The starting design was an antibody Fv, modelled against an anti-sigma factor from Micromonospora, possibly a single domain of it.

Target: MIGTAAVLRDGTPAEPTVLASAPLAAYGSTPPTARGDARVLGSGELHLHVTNLPAVPGYYEVWLINPQNMEMFSVGVLGDGSDVLLPLPPNVDLGQYSVVDVSAEEFDNNTAHSGDSLLRGSLTG

Starting design: VH: EVQLQQSGPELEKPGASVKISCMASGYDIVFDEANWVKQSNGKSLEWIGNIDFLFGSARYNQKFKDKATLTVDKSSSTAYMQLKSLTSEDSAVYYCARTYTDPYTNTTYEYWGQGTSVTVSS VL: DIVMTQSPATLSVTPGDRVSLSCRASQSVGSQLHWYQQKSHESPRLLIKYATQSVIPSRFSGSGSGSDFTLSINSVEPEDVGVYYCQNIYKRPYTFGSGTKLEIK

In silico complex, binder last:
């Protein structure tokens, strides 16, 4: 067979750029089967994948924390799935807000971090 | 390599306070949790409480809630336990044990200090 | 509080023996149990984490889940003399058993 091989271009979207990532380890007494992976995407989102989180009476909340001065903000809550995309505020300094933490929170109108961390990791990029 | 160093032996009078230190080096304190354990008469072990280095948040065994105060200093990688209103029942060896979880292997390591003897005279 | 019951209190053995130490929790702790060795004049040392995970490749192994746990030593050596403790790590307070003293006769 002679001739030009046909090049098929598919319409697959380009994969988003990963600006930083962190493996998330079970923290404290969290069962060691719990784990996660966090990626900060160029699209302005945090992609979070988690497995085997222990059931909690309340909900799971995701935080970015500056370990130098302990400034932090909630990125959002985990829903039912094992993969979530959570929007980030614009212009987050990932060199400073470098700790990803997943906590167990109560439905009690207290928005502060409970101190009950389940998973934790450090972003590197 | 992780090395834990506790402060030295204490001899105190009833009613006094003592503060025991536990300093570590060689790992990232972001993942660090310090536990404190009392050993009486070289036998029974009692968990006093623990503290998260990142938040400085402590949890206590209810038996020790009015006896012990746990704090951390992140800049020196040091955990502290203060014992107040000392009585002869507080005479014991006190251990710190610090945990570290490697985020890449998800492996948890636990390191123990050498112990700090507290003697409360009668 | 979860009560951790260890038996026997003292175990006298001959080098080379295969031995088993028992730990029973007053309620289920799943796999969230640690085993420690404390030799004379030393601090405790973590041997087995999460019921079955050996910290150091050794003659020590852990088994069990729920409320009944066993620490096994497949061939006792003289340096194994000491006290062995189990600890609940499921729920605060993280209580210890009273220990099993292992000695060579």
């Amino acid at each position: 067979m002679i001739g030009t091989a046909a090049v098929l271009r598919d319409g697959t979207p380009a994969e988003p750029t990963v600006l930083a990532s962190a493996p998330l380890a079970a923290y404290g007494s969290t069962p060691p089967t719990a784990r996660g992976d966090a990626r900060v995407l160029g699209s302005g989102e945090l992609h979070l994948h988690v497995t085997n989180l222990p059931a909690v009476p309340g909900y799971y909340e995701v935080w970015l924390i500056n370990p130098q001065n302990m400034e932090m903000f909630s990125v959002g809550v985990l829903g039912d799935g094992s993969d979530v995309l959570l929007p980030l505020p614009p212009n987050v300094d990932l060199g400073q807000y470098s700790v990803v933490d997943v906590s167990a929170e109560e439905f009690d109108n207290n928005t502060a971090h409970s101190g009950d961390s389940l998973l934790r990791g450090s972003l590197t990029g | 390599e992780v090395q834990l160093q506790q402060s030295g032996p204490e001899l105190e009078k009833p009613g006094a306070s003592v503060k025991i230190s536990c300093m570590a080096s060689g790992y990232d304190i972001v993942f660090d949790e310090a536990n404190w354990v009392k050993q009486s008469n070289g036998k029974s072990l009692e968990w006093i409480g623990n503290i998260d280095f990142l938040f400085g948040s402590a949890r206590y065994n209810q038996k020790f809630k009015d006896k012990a105060t746990l704090t951390v200093d992140k800049s020196s990688s040091t955990a502290y336990m203060q014992l107040k209103s000392l009585t002869s029942e507080d005479s014991a060896v006190y251990y710190c044990a610090r945990t570290y979880t490697d985020p890449y292997t998800n492996t948890t390591y636990e390191y123990w200090g050498q112990g700090t003897s507290v003697t409360v005279s009668s | 509080d979860i009560v951790m019951t260890q038996s026997p209190a003292t175990l006298s053995v001959t080098p080379g023996d295969r031995v088993s130490l028992s730990c029973r929790a007053s309620q289920s702790v799943g796999s969230q149990l640690h085993w420690y060795q404390q030799k004379s004049h030393e601090s405790p040392r973590l041997l087995i984490k999460y019921a079955t995970q050996s910290v150091i490749p050794s003659r020590f192994s852990g088994s069990g889940s729920g409320s009944d746990f066993t620490l096994s030593i497949n061939s006792v050596e003289p340096e194994d003399v000491g006290v062995y403790y189990c600890q609940n790590i499921y729920k605060r307070p993280y209580t210890f058993g009273s220990g099993t003293k292992l000695e060579i006769k």

All structures and binding outcomes were computed, and none was measured. Numbering is sequential along each chain, and binder residues are marked VH or VL.

CDR-H1 and CDR-H2 converged on target Y27 and R120, with CDR-H2 also covering a hydrophobic patch around M70. CDR-H3 lay along the target strand containing P23 and A25, while VL met the loop carrying S29 and P32.

## Step 1: VH D32E + F53M

Predicted binding after VH D32E + F53M was better than that of the starting design. In CDR-H1, VH E32 preserved the backbone hydrogen bond to target Y27. In CDR-H2, VH M53 only grazed Y27, as phenylalanine had. These contacts did not explain the gain. Both substitutions were carried forward.

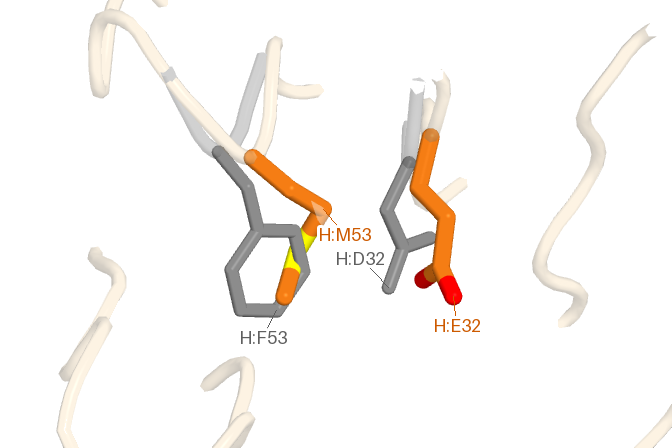
VH D32E + F53M, with old side chains gray and new ones orange; target residues, blue in close-ups, are too distant to appear. These views use one predicted model apiece and draw its polar contacts as dashes; some don't hold up in repeat predictions, and the text doesn't count them.

## Step 2: VH Y104R + VL Y50F

This change was predicted to be neutral for binding and was not kept. In CDR-H3, VH R104 retained little of the tyrosine's contact with target P23. In CDR-L2, VL F50 still rested against target P32, suggesting that the hydroxyl was dispensable.

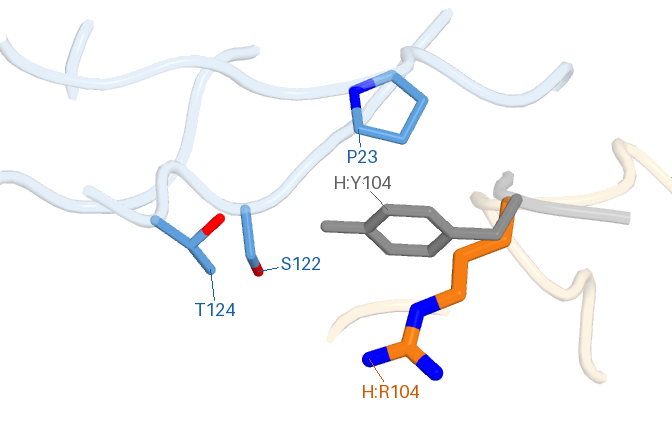
VH Y104R with target P23, S122 and T124.

## Step 3: VH L54V + VL Y50T

Against the best design so far, this pair was predicted to make a far poorer binder. VH L54, in CDR-H2, had nestled against target P67, M70 and R120, and VL Y50 against P32. The smaller replacements may have fallen short of these surfaces, but the variant could not be placed reliably.

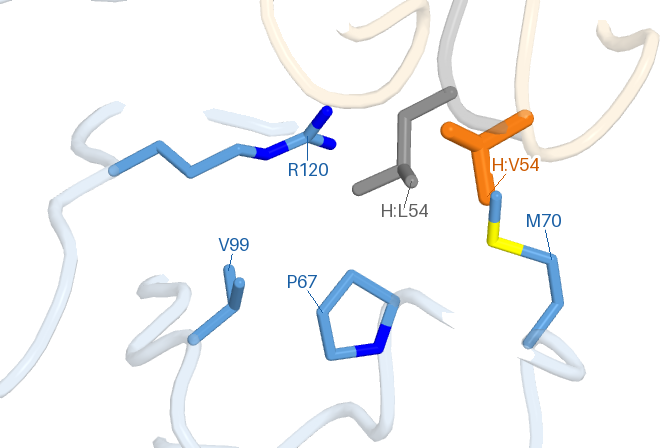
VH L54V with target P67, M70, V99 and R120.

## Step 4: VH R59E + Y104E

Predicted binding after these substitutions was worse than that of the best design so far. VH E104 still contacted target P23, but VH R59E, in CDR-H2, removed the salt bridge to target D116. Placing an acid near that aspartate was the likelier cause.

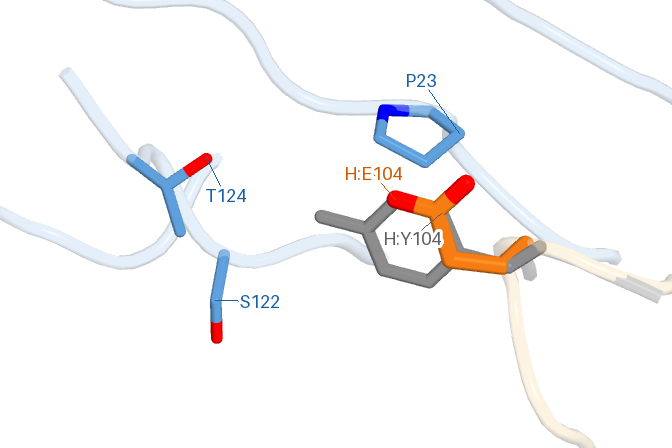
VH Y104E with target P23, S122 and T124.

## Step 5: VH L54R + T101D

This change was predicted to hurt binding severely, and no dependable pose emerged. Both substitutions put charge at largely nonpolar contacts: VH L54 beside target P67 and M70, and VH T101, in CDR-H3, against A25. The arginine might also have been repelled by target R120.

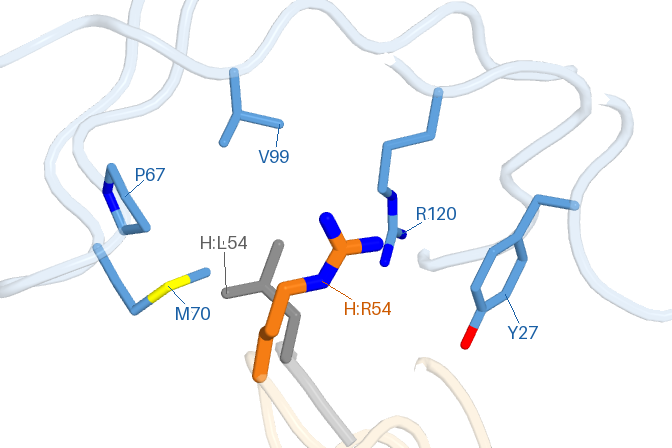
VH L54R laid onto the earlier pose, with target P67, M70 and R120.

## Step 6: VH E33G + P103F

This pair was predicted to leave a much weaker binder than the best design so far, with an uncertain pose. VH E33, in CDR-H1, had brushed target Y27, G28 and S29. VH P103, in CDR-H3, had fitted against target P23, L24 and A25. Losing proline and introducing glycine may have loosened both loops.

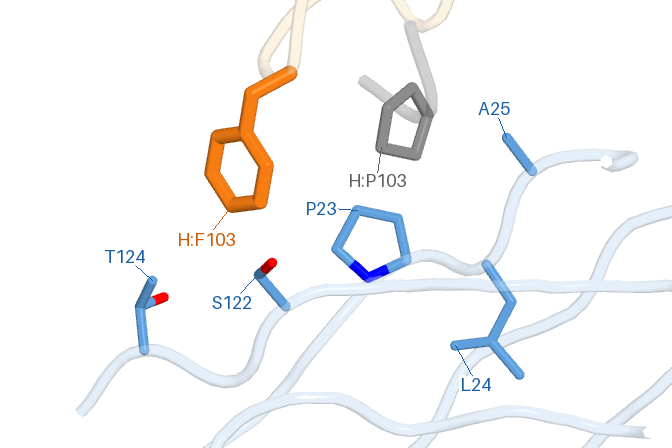
VH P103F laid onto the earlier pose, with target P23, L24 and A25.

## Step 7: VH L54Y + P103M

Binding after these substitutions was computed to be far worse than that of the best design so far. VH Y54 kept target P67 and M70 but lost R120, and VH M103 only skimmed the strand that proline had covered. VH T101 and Y104 also lost their hold on that strand. New contacts, from VH E33 to target Y27 and a salt bridge from VL R92 to D116, evidently did not compensate.

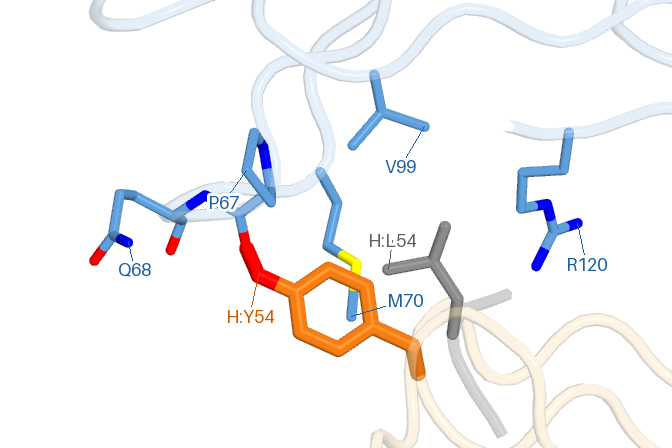
VH L54Y with target P67, M70 and R120.

## Step 8: VH L54F + P103F

This change was predicted to hurt binding greatly and gave no trustworthy pose. Aromatic rings may have been too bulky for the space VH L54 filled beside target M70, or for the fit of VH P103 against P23 to A25.

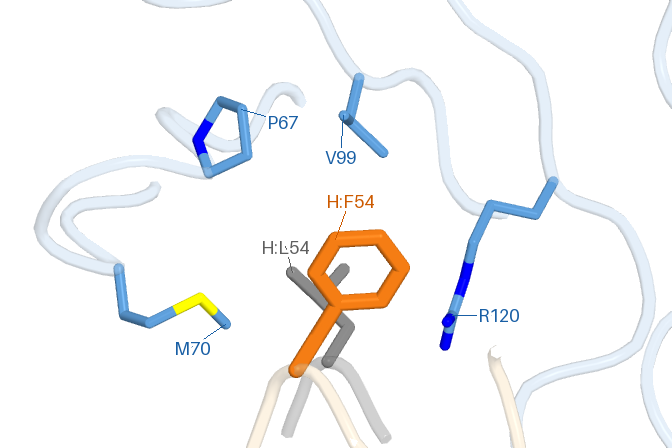
VH L54F laid onto the earlier pose, with target P67, M70 and R120.

## Step 9: VH T101Y + Y109E

Against the best design so far, this CDR-H3 pair was predicted to make a better binder, and both substitutions were kept. Whereas threonine had met target A25, VH Y101 lay against Y27 and G28, plausibly a good surface for a flat ring. VH position 109 made no steady contact before or after. Elsewhere, VH F31 gained target S122, VH E33 gained Y27 and VL Q32 gained P32.

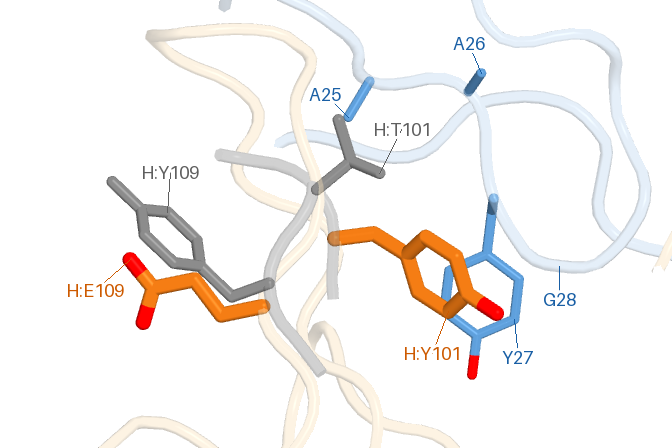
VH T101Y + Y109E with target A25, A26, Y27 and G28.

## Step 10: VH L54M + Y101L

Predicted binding after these substitutions fell below that of the best design so far. VH M54 exchanged target P67 for V99, although VH V30 picked up P67. VH L101 shifted toward target A25 and A26, keeping Y27 but leaving G28, and VH P103 lost A25. Hydrophobicity alone seemed insufficient at one or both positions.

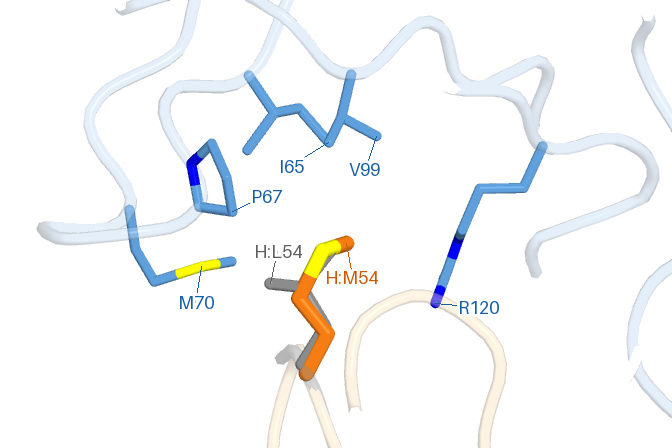
VH L54M with target P67, M70, V99 and R120.

## Step 11: VH Y101R + VL Y94H

This change was predicted to hurt binding. VH R101 left target Y27 and G28 for A26 and P32, while VL H94, in CDR-L3, kept only a faint contact with S29. VH P103 gained a backbone hydrogen bond to target R35, but VH F31 lost S122. Either tyrosine's removal could have accounted for the decline.

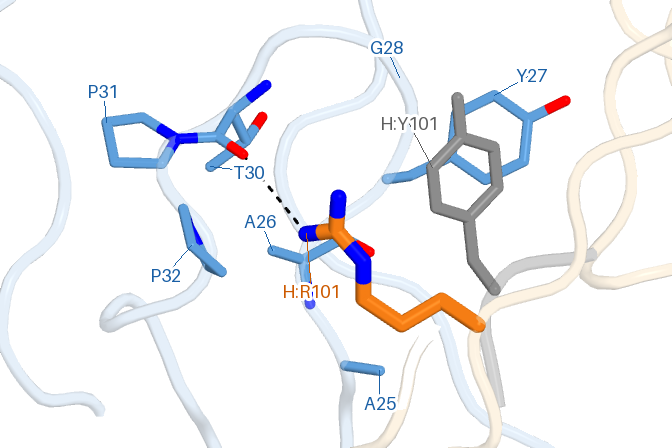
VH Y101R with target A26, Y27, G28 and P32.

## Step 12: VH D52Y + L54D

This pair was predicted to leave a far poorer binder than the best design so far, and its pose was unresolved. VH D52, in CDR-H2, had hydrogen-bonded to target Y27 and formed a salt bridge with R120. Tyrosine could not supply that charge, and an aspartate at VH 54 probably suited the nonpolar patch poorly.

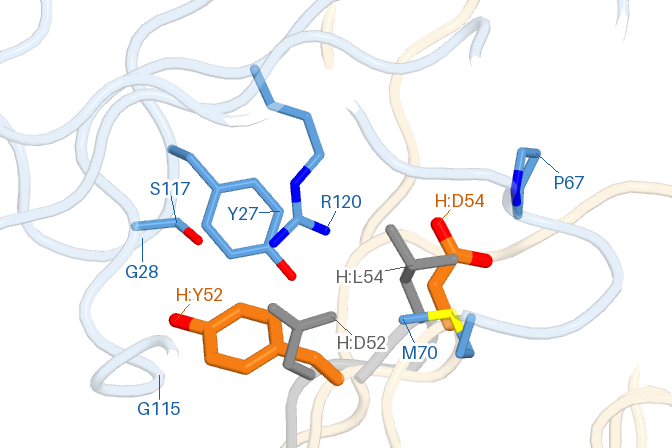
VH D52Y + L54D laid onto the earlier pose, with target Y27, M70 and R120.

## Step 13: VL Y90W + Y94N

Predicted binding after these CDR-L3 substitutions was worse than that of the best design so far. VL W90 reached target P31, whereas tyrosine had grazed S29, but VL N94 lost contact with S29. As in step 11, the decline accompanied a smaller side chain at VL 94.

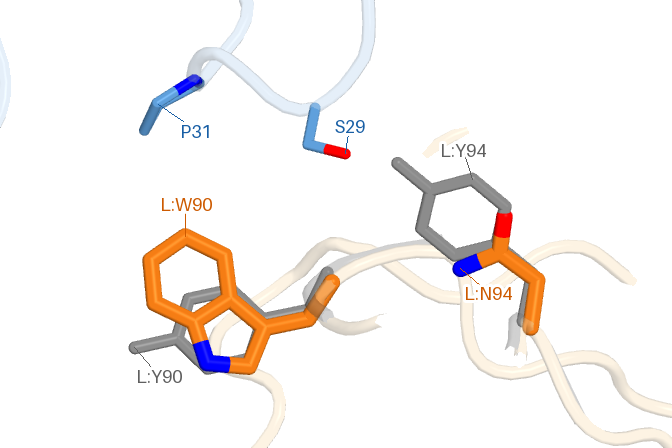
VL Y90W + Y94N with target S29 and P31.

## Step 14: VH E33Q + F55Y

This change was predicted to weaken binding. VH Q33 stayed against target Y27. In CDR-H2, VH F55 had contacted target I65, M70, M72 and H113; tyrosine traded I65 for G115 and hydrogen-bonded to the H113 backbone. VL Q32 gained target P31, but VH F31 lost S122 and VH P103 lost P23, suggesting an unfavorable shift.

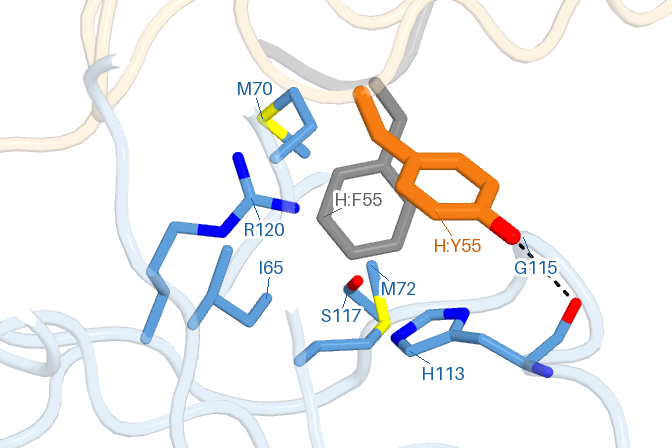
VH F55Y with target I65, M70, M72, H113 and G115.

## Step 15: VH F55L + VL R92Y

Against the best design so far, this pair was predicted to make a stronger binder, and both substitutions were carried forward. Of the phenylalanine's partners, VH L55 kept only target H113. In CDR-L3, VL Y92 lightly touched target S29, whereas arginine had made no steady contact. These sparse contacts left the gain unexplained.

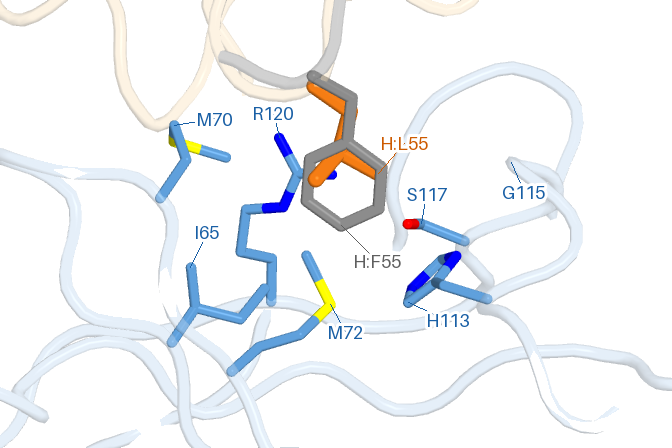
VH F55L with target I65, M70, M72 and H113.

## Step 16: VH V30L + F31N

Predicted binding after these CDR-H1 substitutions was on par with that of the best design so far, which was retained. VH L30 lost target V99 but kept its backbone hydrogen bond to R120. VH N31 gave up target G121 and S122 while hydrogen-bonding to the R120 backbone, perhaps an even exchange.

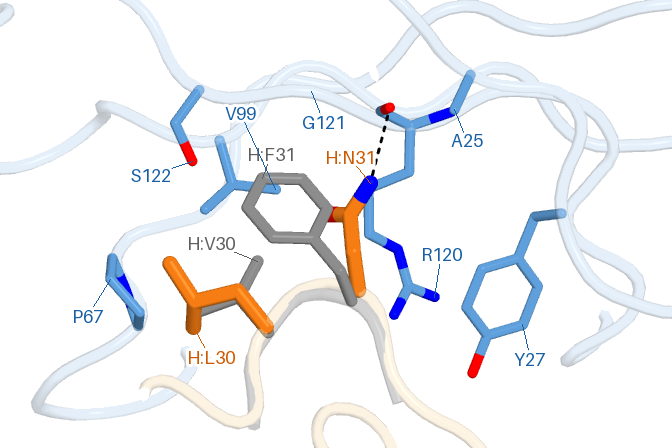
VH V30L + F31N with target V99, R120, G121 and S122.

## Step 17: VH F31G + S57T

This change was predicted to be neutral and was not kept. VH G31 lost the ring's contacts with target R120 to S122 and only brushed Y27. In CDR-H2, VH T57 met target G115 as serine had. VH V30 settled against R120, while VH E33 lost Y27. The ring at VH 31 again appeared dispensable.

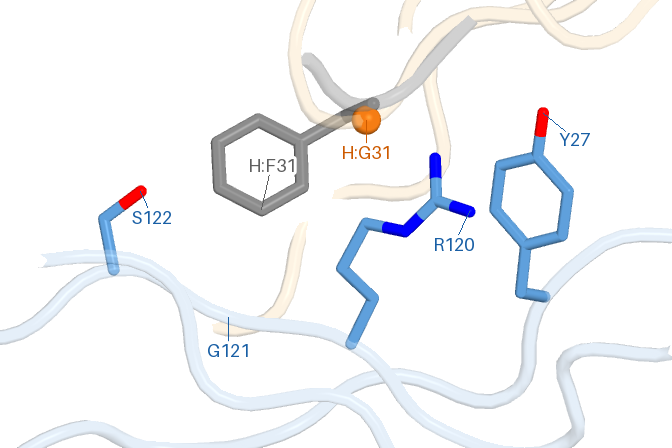
VH F31G with target Y27, R120, G121 and S122.

## What the predictions favored

The best design came from step 15 and combined VH D32E + F53M + F55L + T101Y + Y109E with VL R92Y. Its predicted binding was far better than the starting design's, and its interface was modelled with confidence.

Final design: VH: EVQLQQSGPELEKPGASVKISCMASGYDIVFEEANWVKQSNGKSLEWIGNIDMLLGSARYNQKFKDKATLTVDKSSSTAYMQLKSLTSEDSAVYYCARTYYDPYTNTTEEYWGQGTSVTVSS VL: DIVMTQSPATLSVTPGDRVSLSCRASQSVGSQLHWYQQKSHESPRLLIKYATQSVIPSRFSGSGSGSDFTLSINSVEPEDVGVYYCQNIYKYPYTFGSGTKLEIK

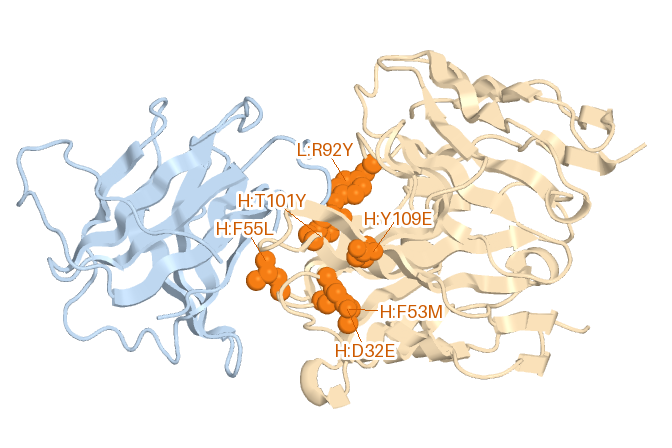
The final complex, with the target pale blue, the binder pale orange and substituted side chains as orange spheres.

Because substitutions came in pairs, preferences at single positions remained inferences. The predictions favored an interface centered on target Y27 and R120, with an acid at VH 52 bridging them and backbone hydrogen bonds from VH 30 and 32. Around this center they favored leucine at VH 54 against target P67 and M70, arginine at VH 59 opposite D116, and proline at VH 103 along P23 to A25. Tyrosine was preferred at VH 101 against target Y27 and G28, and at VL 94 against S29. Leucine served at VH 55 beside target H113, while VH 31 and 104 appeared tolerant.

The predictions argued against reversing the charge facing target D116, losing the acid beside R120, or replacing either of those tyrosines. Above all, they disfavored replacing VH L54 or P103, since every variant that did so was predicted to bind worse.